How do you grip the face of a beta sheet where aromatic and aliphatic side chains lie scattered among serines, threonines and histidines? A binder has to cover the greasy patches without burying polar groups that have no partner. That was the problem posed by a DUF4440 domain-containing protein from Robiginitomaculum sp.

Here was the target: MKFKKQITAALFVAIGYSPIAMADPDHTAGHAHEMTHEANQSDVAKTLRSYATALQANDMKTVESFVAKNGTEFTIFEGKGANIGWADYRDNHLAPELSNPDFKITKYEFTNISETVSSDWASATFAINMDYTYKGEDKTANRRGTAILKRIEGKWILTHLHTS

And here was the starting minibinder, 90 residues long: MEEEESLEELARKIKDPEYRRLAERVARKFDRLERRARRRGSEILPAVRMNAQFFRIIVREGKPDPNVEMLEALDEIVDRLAEVVEEEES

In silico complex, binder last:
Amino acid sequence: MKFKKQITAALFVAIGYSPIAMADPDHTAGHAHEMTHEANQSDVAKTLRSYATALQANDMKTVESFVAKNGTEFTIFEGKGANIGWADYRDNHLAPELSNPDFKITKYEFTNISETVSSDWASATFAINMDYTYKGEDKTANRRGTAILKRIEGKWILTHLHTS
Amino acid sequence: MEEEESLEELARKIKDPEYRRLAERVARKFDRLERRARRRGSEILPAVRMNAQFFRIIVREGKPDPNVEMLEALDEIVDRLAEVVEEEES
């Protein structure tokens, strides 16, 4: 009943921590390569881009149409932070950040999307490019993203996001 | 159904010994956590099951070896889910 409160102690730390300096050239997810540019135009890639576009626009109704909203079916890790369940992420991470008048996202996009589809499941890796302003200063954050999706009634639905 | 290969059976087929040890550890963690979450009626059982199914896909599709970054992510996921079940017991 009151289980979700104790996970959130460090959830609001993400913006100032940038481990981009970790060199990982050997583990670039390019082994399958972008064998076809059409893979980046797939229904999975369209879903991921639409999620990012909706988030950039603070269009939460549209964002929620792409995620597993029930109970704890959605999980998201951002750095050392974790949210179990969409409502936990929305209410304890997104809402506080997006209501902060000092903080405004000006670009949020997923690029270089590489996905693997198997039956009703998909995974993807991608670059996350974020521009924002904080207290009047322009900032940029570039991270790697990983997603897990499940096809439910003909639609790809996010069940997990990991940004690092 | 009953024919589905266990997570540990899938993990044992991994050729690289370091990836195999990691995958076997993750498989055991998911099996233990699912049993515990089910016994307790935990709210996160759907999350546990969903990630265990994804683990199965990662190991099955990883030719010649699974994506180690995904295995490490699943290792972190199962540990974080286990923390939630433990806190439910308080």

The binder's helix 3 lay against target T72, W121 and I148, and its helix 4 against target F77 and H160. Each new design was built on the best so far, the baseline, and compared with it. However believable they seem, all the structures and binding effects were computed, and none was measured.

## Design 1: Q53I and E61L

These helix 3 replacements, Q53I and E61L, were predicted to impair binding. Binder Q53 had rested on target W121, while E61 had hydrogen-bonded to target S118. Leucine cannot make that side-chain bond, which may have mattered, but the new complex was too uncertain to interpret.

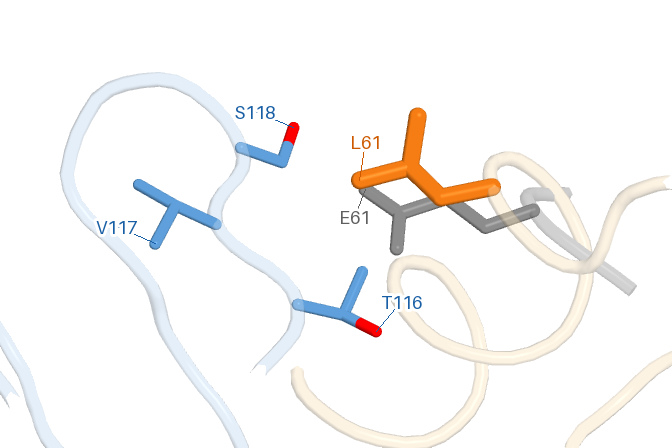
E61L near target T116, V117 and S118, with the old side chain gray, the new one orange and target residues blue. In every panel, a dashed line is a polar contact in that particular model; some don't hold up in repeat predictions, and the text doesn't count them.

## Design 2: R80D and V84A

The helix 4 pair R80D and V84A underperformed badly in silico. Binder R80 had lain on target F77 and hydrogen-bonded to the backbone of K80 and G81, while V84 had grazed target I84. No reliable arrangement emerged, so we can only suspect that the shorter side chains lacked reach.

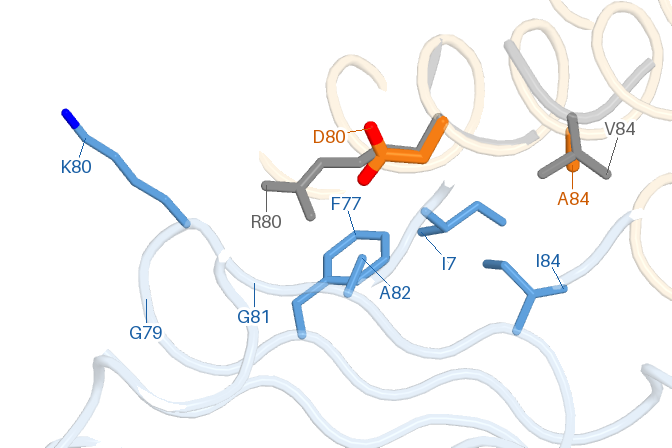
R80D and V84A, laid onto the earlier pose, near target F77, K80, G81 and I84.

## Design 3: M50N and A73I

Together, M50N and A73I were predicted to improve binding greatly, and became the baseline. Binder M50 had touched target E73, W121 and T159; asparagine instead hydrogen-bonded to the E73 backbone. Binder position 73, previously without a steady partner, now reached target T146, and binder E76 gained a hydrogen bond to target H162. Either a better polar match or added hydrophobic bulk could have been responsible.

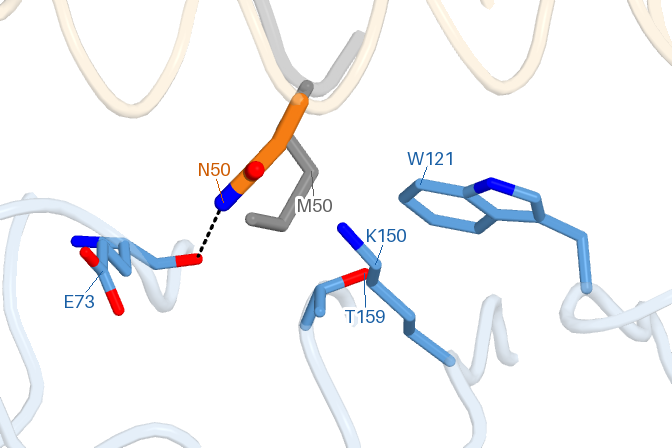
M50N among target E73, W121, K150 and T159.

## Design 4: I73W, E76Y and I77L

With I73W, E76Y and I77L, the design underperformed by a wide margin in silico. Binder W73 traded target T146 for H160 and H162. Y76 kept target F77 but exchanged its H162 hydrogen bond for one to the G79 backbone, and L77 kept isoleucine's partners. Elsewhere, binder F54 lost target W121 and M70 lost target S123, so perhaps the large rings disturbed the wider fit.

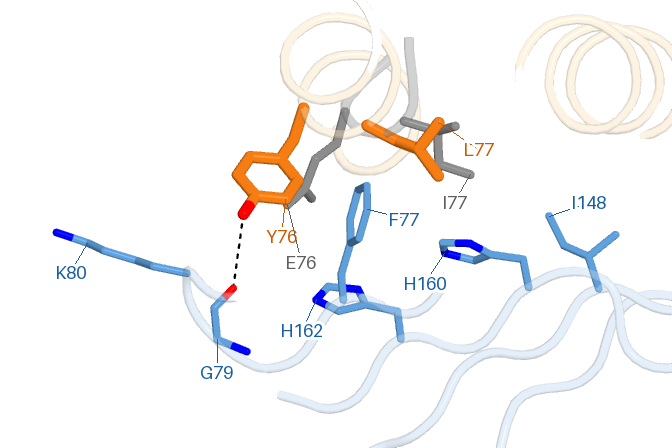
E76Y and I77L near target F77, G79, H160 and H162.

## Design 5: E43R, I44V and R80E

E43R, I44V and R80E outperformed the baseline in silico and were carried forward. Binder position 43 kept its backbone hydrogen bond to target T72, V44 settled against target I84, and E80 stayed on target F77 despite losing arginine's hydrogen bonds. Meanwhile, binder N50 switched its hydrogen bond to target K150 and met W121. Glutamate is longer than the aspartate tried earlier and may cover F77 better, though neither was tested alone.

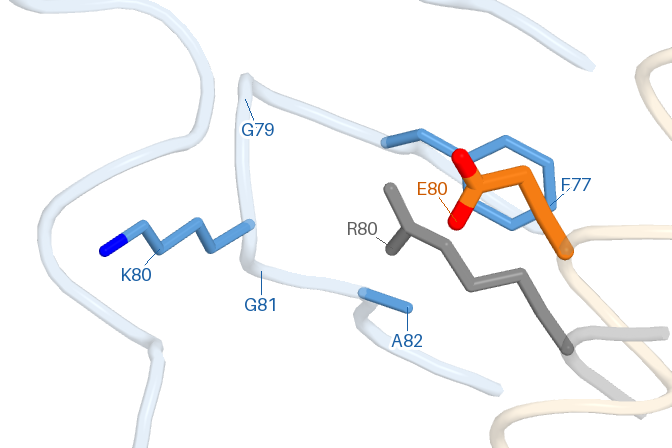
R80E beside target F77, G79 and G81.

## Design 6: I73L and I77A

Next came I73L and I77A, which were predicted to impair binding severely. Both binder isoleucines had touched target I148, with I73 also on target T146 and I77 on target F77 and H160. Reshaping one while shrinking the other may have undone this patch, but the binder could not be placed with confidence.

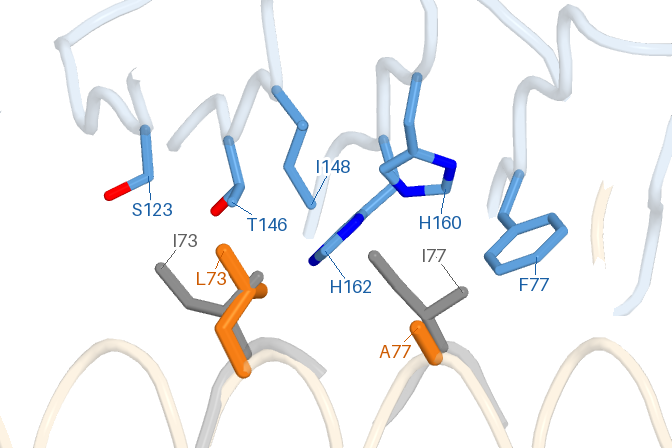
I73L and I77A, laid onto the earlier pose, near target F77, T146, I148 and H160.

## Design 7: N51Y, E76H and I77S

The combination of N51Y, E76H and I77S underperformed heavily in silico. Binder N51 had only skimmed target I148, whereas tyrosine reached F77 and hydrogen-bonded to H160 and H162. But binder H76 and S77 largely let go, and the whole binder shifted, losing the bond from R43 to target T72. The new contacts apparently did not compensate for the old ones.

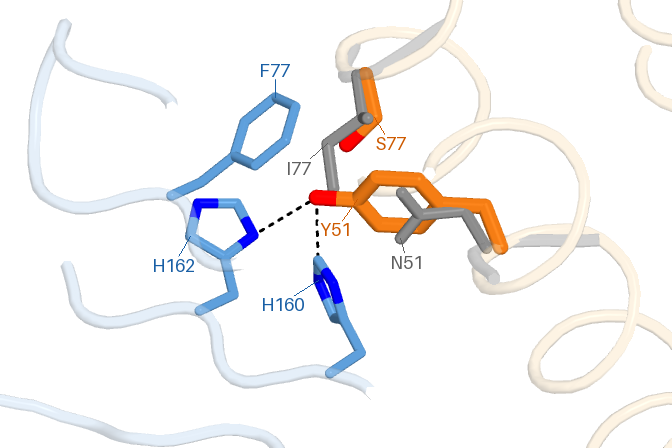
N51Y and I77S near target F77, H160 and H162, with the old binder laid onto the new pose.

## Design 8: I57A and I77A

Two alanine replacements, I57A and I77A, were predicted to improve binding and entered the baseline. Binder position 57 drew back from target S118 and W121, and position 77 gave up target F77 and I148, retaining only a faint touch on H160. These losses do not explain the gain. Notice, though, that I77A also appeared in design 6, on the same baseline, which points to I73L, alone or in combination, as the trouble there.

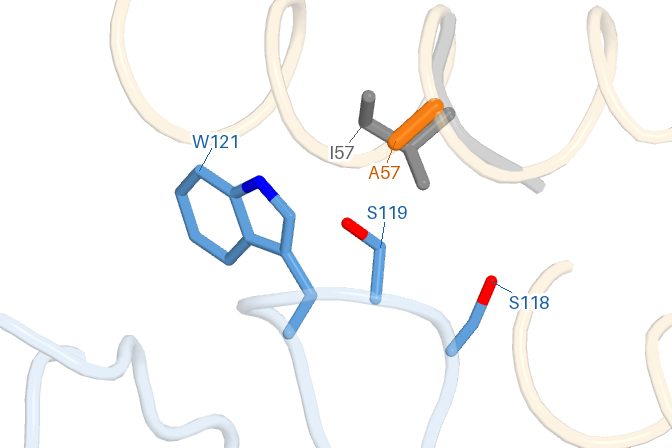
I57A beside target S118, S119 and W121.

## Design 9: V44I, P66N and E80W

For V44I, P66N and E80W, the prediction was greatly impaired binding. Binder position 44 still touched target I84, and loop position 66 still had no steady partner. W80 kept target F77 but swapped H162 for I84, and the binder moved. The bulky indole may have forced that movement.

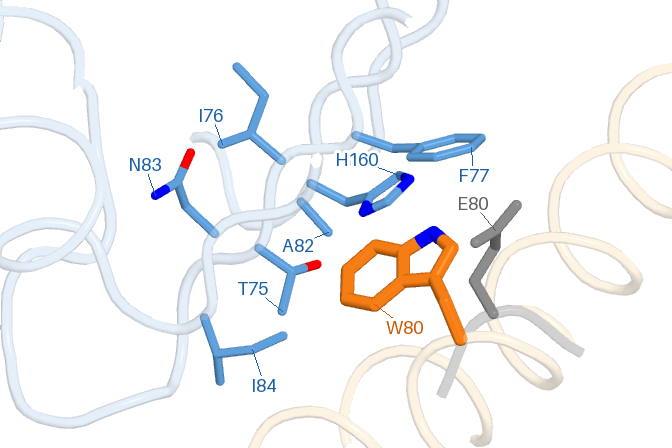
E80W among target T75, F77, I84 and H160.

## Design 10: N50G and L74T

In silico, N50G with L74T underperformed dramatically. Binder position 50 nearly lost target W121, position 74 lost its slight touch on target I148, and the binder changed position. Glycine and threonine are both relatively poor helix formers, so less stable helices may have added to the cost.

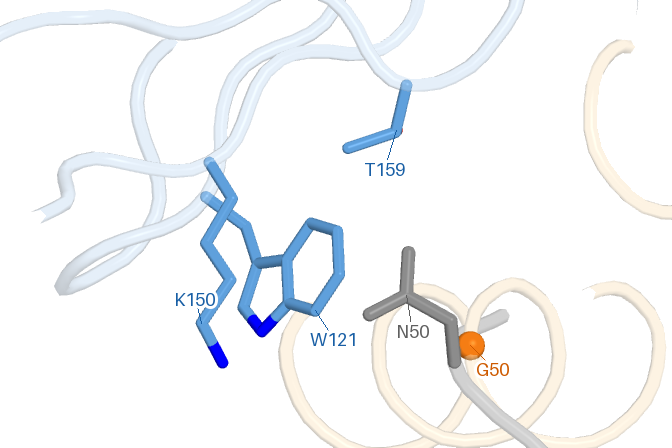
N50G near target W121, K150 and T159.

## Design 11: A57T and I58L

A57T and I58L were predicted to impair binding sharply. Binder T57 pressed on target S118 and W121, which alanine had only brushed, while position 58 stayed at the fringe of S118. Taken with design 8, this suggests that a beta-branched side chain crowds position 57, although a second replacement accompanied it each time.

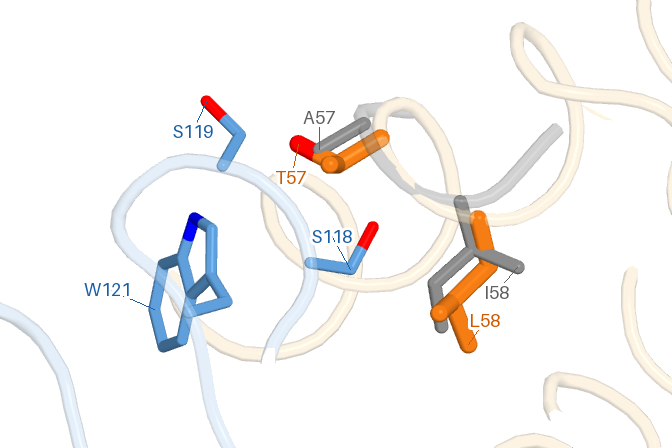
A57T and I58L beside target S118, S119 and W121.

## Design 12: M70L and V84T

The design carrying M70L and V84T underperformed severely in silico. Binder M70 had lain across target T116 and S118, and V84 against target I84. With no trustworthy model of the new complex, we can only infer that leucine lacked methionine's flexible reach, or that threonine's hydroxyl suited a hydrophobic neighbour poorly.

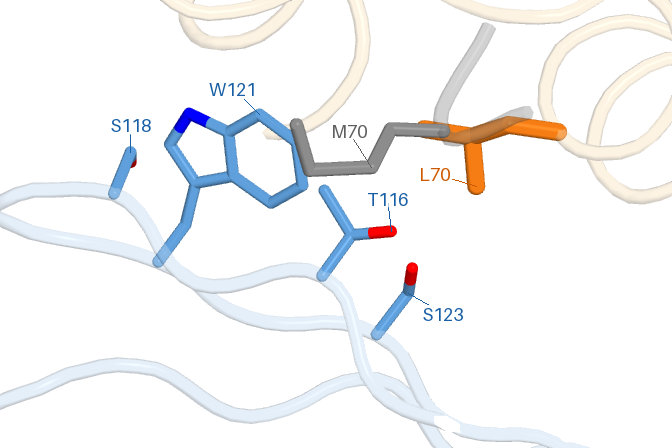
M70L near target T116, S118, W121 and S123.

## Design 13: F30L and I58V

F30L and I58V outperformed the baseline in silico, and both were kept. Binder position 30, in helix 2, had no steady target contact before or after, and position 58 still only grazed target S118. Elsewhere, binder P46 gained target E73 and N67 gained target T116, while E76 lost target H162. The local contacts offer no explanation; perhaps the helices settled differently against each other.

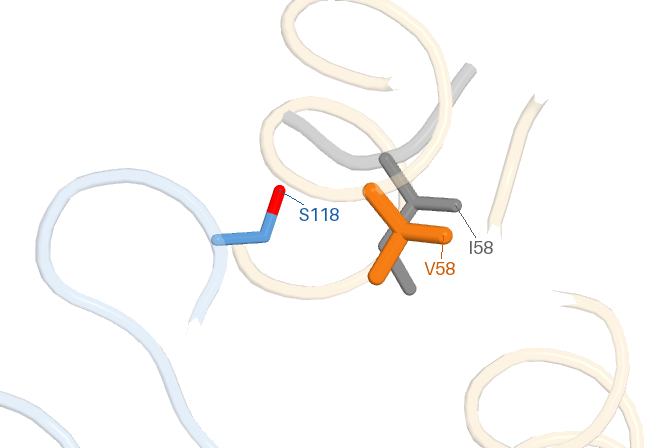
I58V beside target S118.

## Design 14: N67A and S90Q

Two loop replacements, N67A and S90Q, left predicted binding essentially unchanged, so the baseline stood. Binder position 67 lost target T116, and position 90 remained without a partner. Binder M70 picked up target V117 and E76 regained target H162, possibly offsetting the loss.

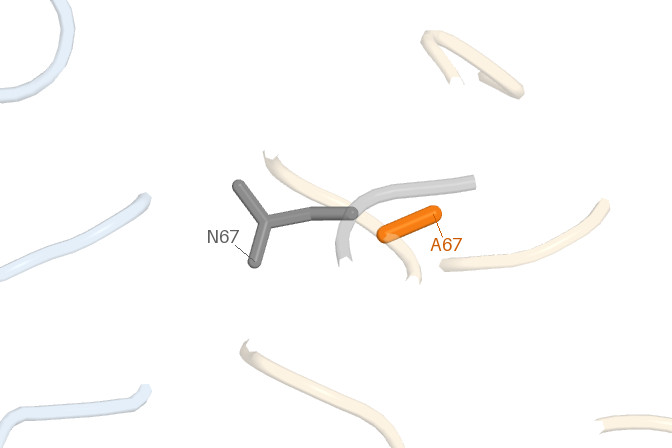
N67A, with the old binder laid onto the new pose and no target residue close enough to draw.

## Design 15: Y19A and L81N

Y19A and L81N were predicted to impair binding by a large margin. Binder L81 had rested on target F77, a nonpolar contact for which asparagine is ill suited. Binder Y19 had no steady target contact, but its ring may have supported the fold. The resulting complex was too uncertain to separate these possibilities.

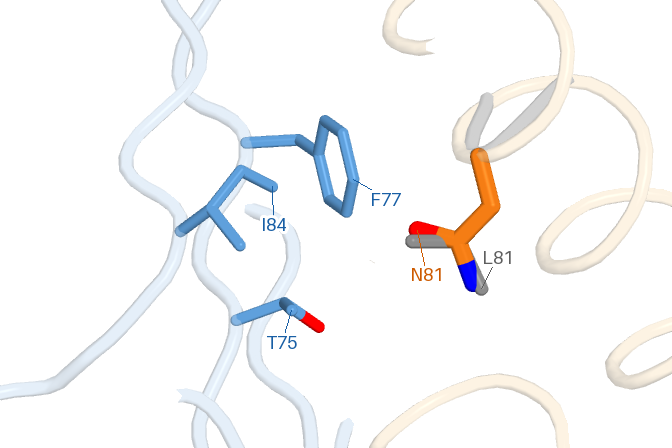
L81N, laid onto the earlier pose, near target T75, F77 and I84.

## Design 16: Q53E and N67A

Q53E with N67A roughly matched the baseline in silico and was not adopted. Binder E53 stayed on target W121 and added a salt bridge to K150, while A67 again lost target T116. Pairing charges means stripping water from them, which may be why the bridge brought no evident gain.

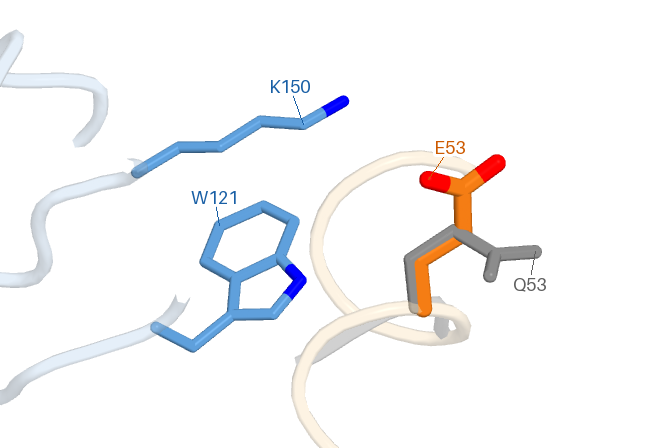
Q53E beside target W121 and K150.

## What this target wants

The best design overall was design 13, which far outperformed the start in silico and had a confidently modelled interface. It carried F30L, E43R, I44V, M50N, I57A, I58V, A73I, I77A and R80E.

Here was its sequence: MEEEESLEELARKIKDPEYRRLAERVARKLDRLERRARRRGSRVLPAVRNNAQFFRAVVREGKPDPNVEMLEILDEAVDELAEVVEEEES

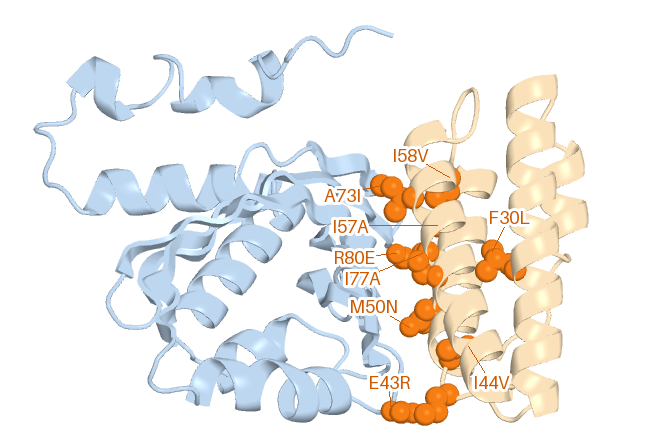
The final complex, with the target pale blue, the binder pale orange and side chains that differ from the start as orange spheres.

So what should we take away? Replacements always came in groups, so lessons about single positions remain inferences. The predictions favored a hydrophobic cover over the sheet: binder F54 on target W121, S123 and I148, flexible M70 across target T116 and S118, I73 on target I148, L81 on target F77, and V44 and V84 on target I84.

Around that cover, they favored polar side chains that could also lie against rings, with binder N50 and Q53 on target W121, and E80 on target F77 while hydrogen-bonding to H162. They also favored small residues at binder positions 57 and 77. In the final model, these alanines sat against target W121 and H160 respectively, and backbone hydrogen bonds tied binder A57 to target S118 and R43 to target T72.

The predictions went against designs with large aromatics at binder positions 51, 73, 76 or 80, polar residues at 81 or 84, or glycine at 50. Extra contacts alone did not ensure better predicted binding; what seemed to count was side chains sized to let both helices lie on the sheet together.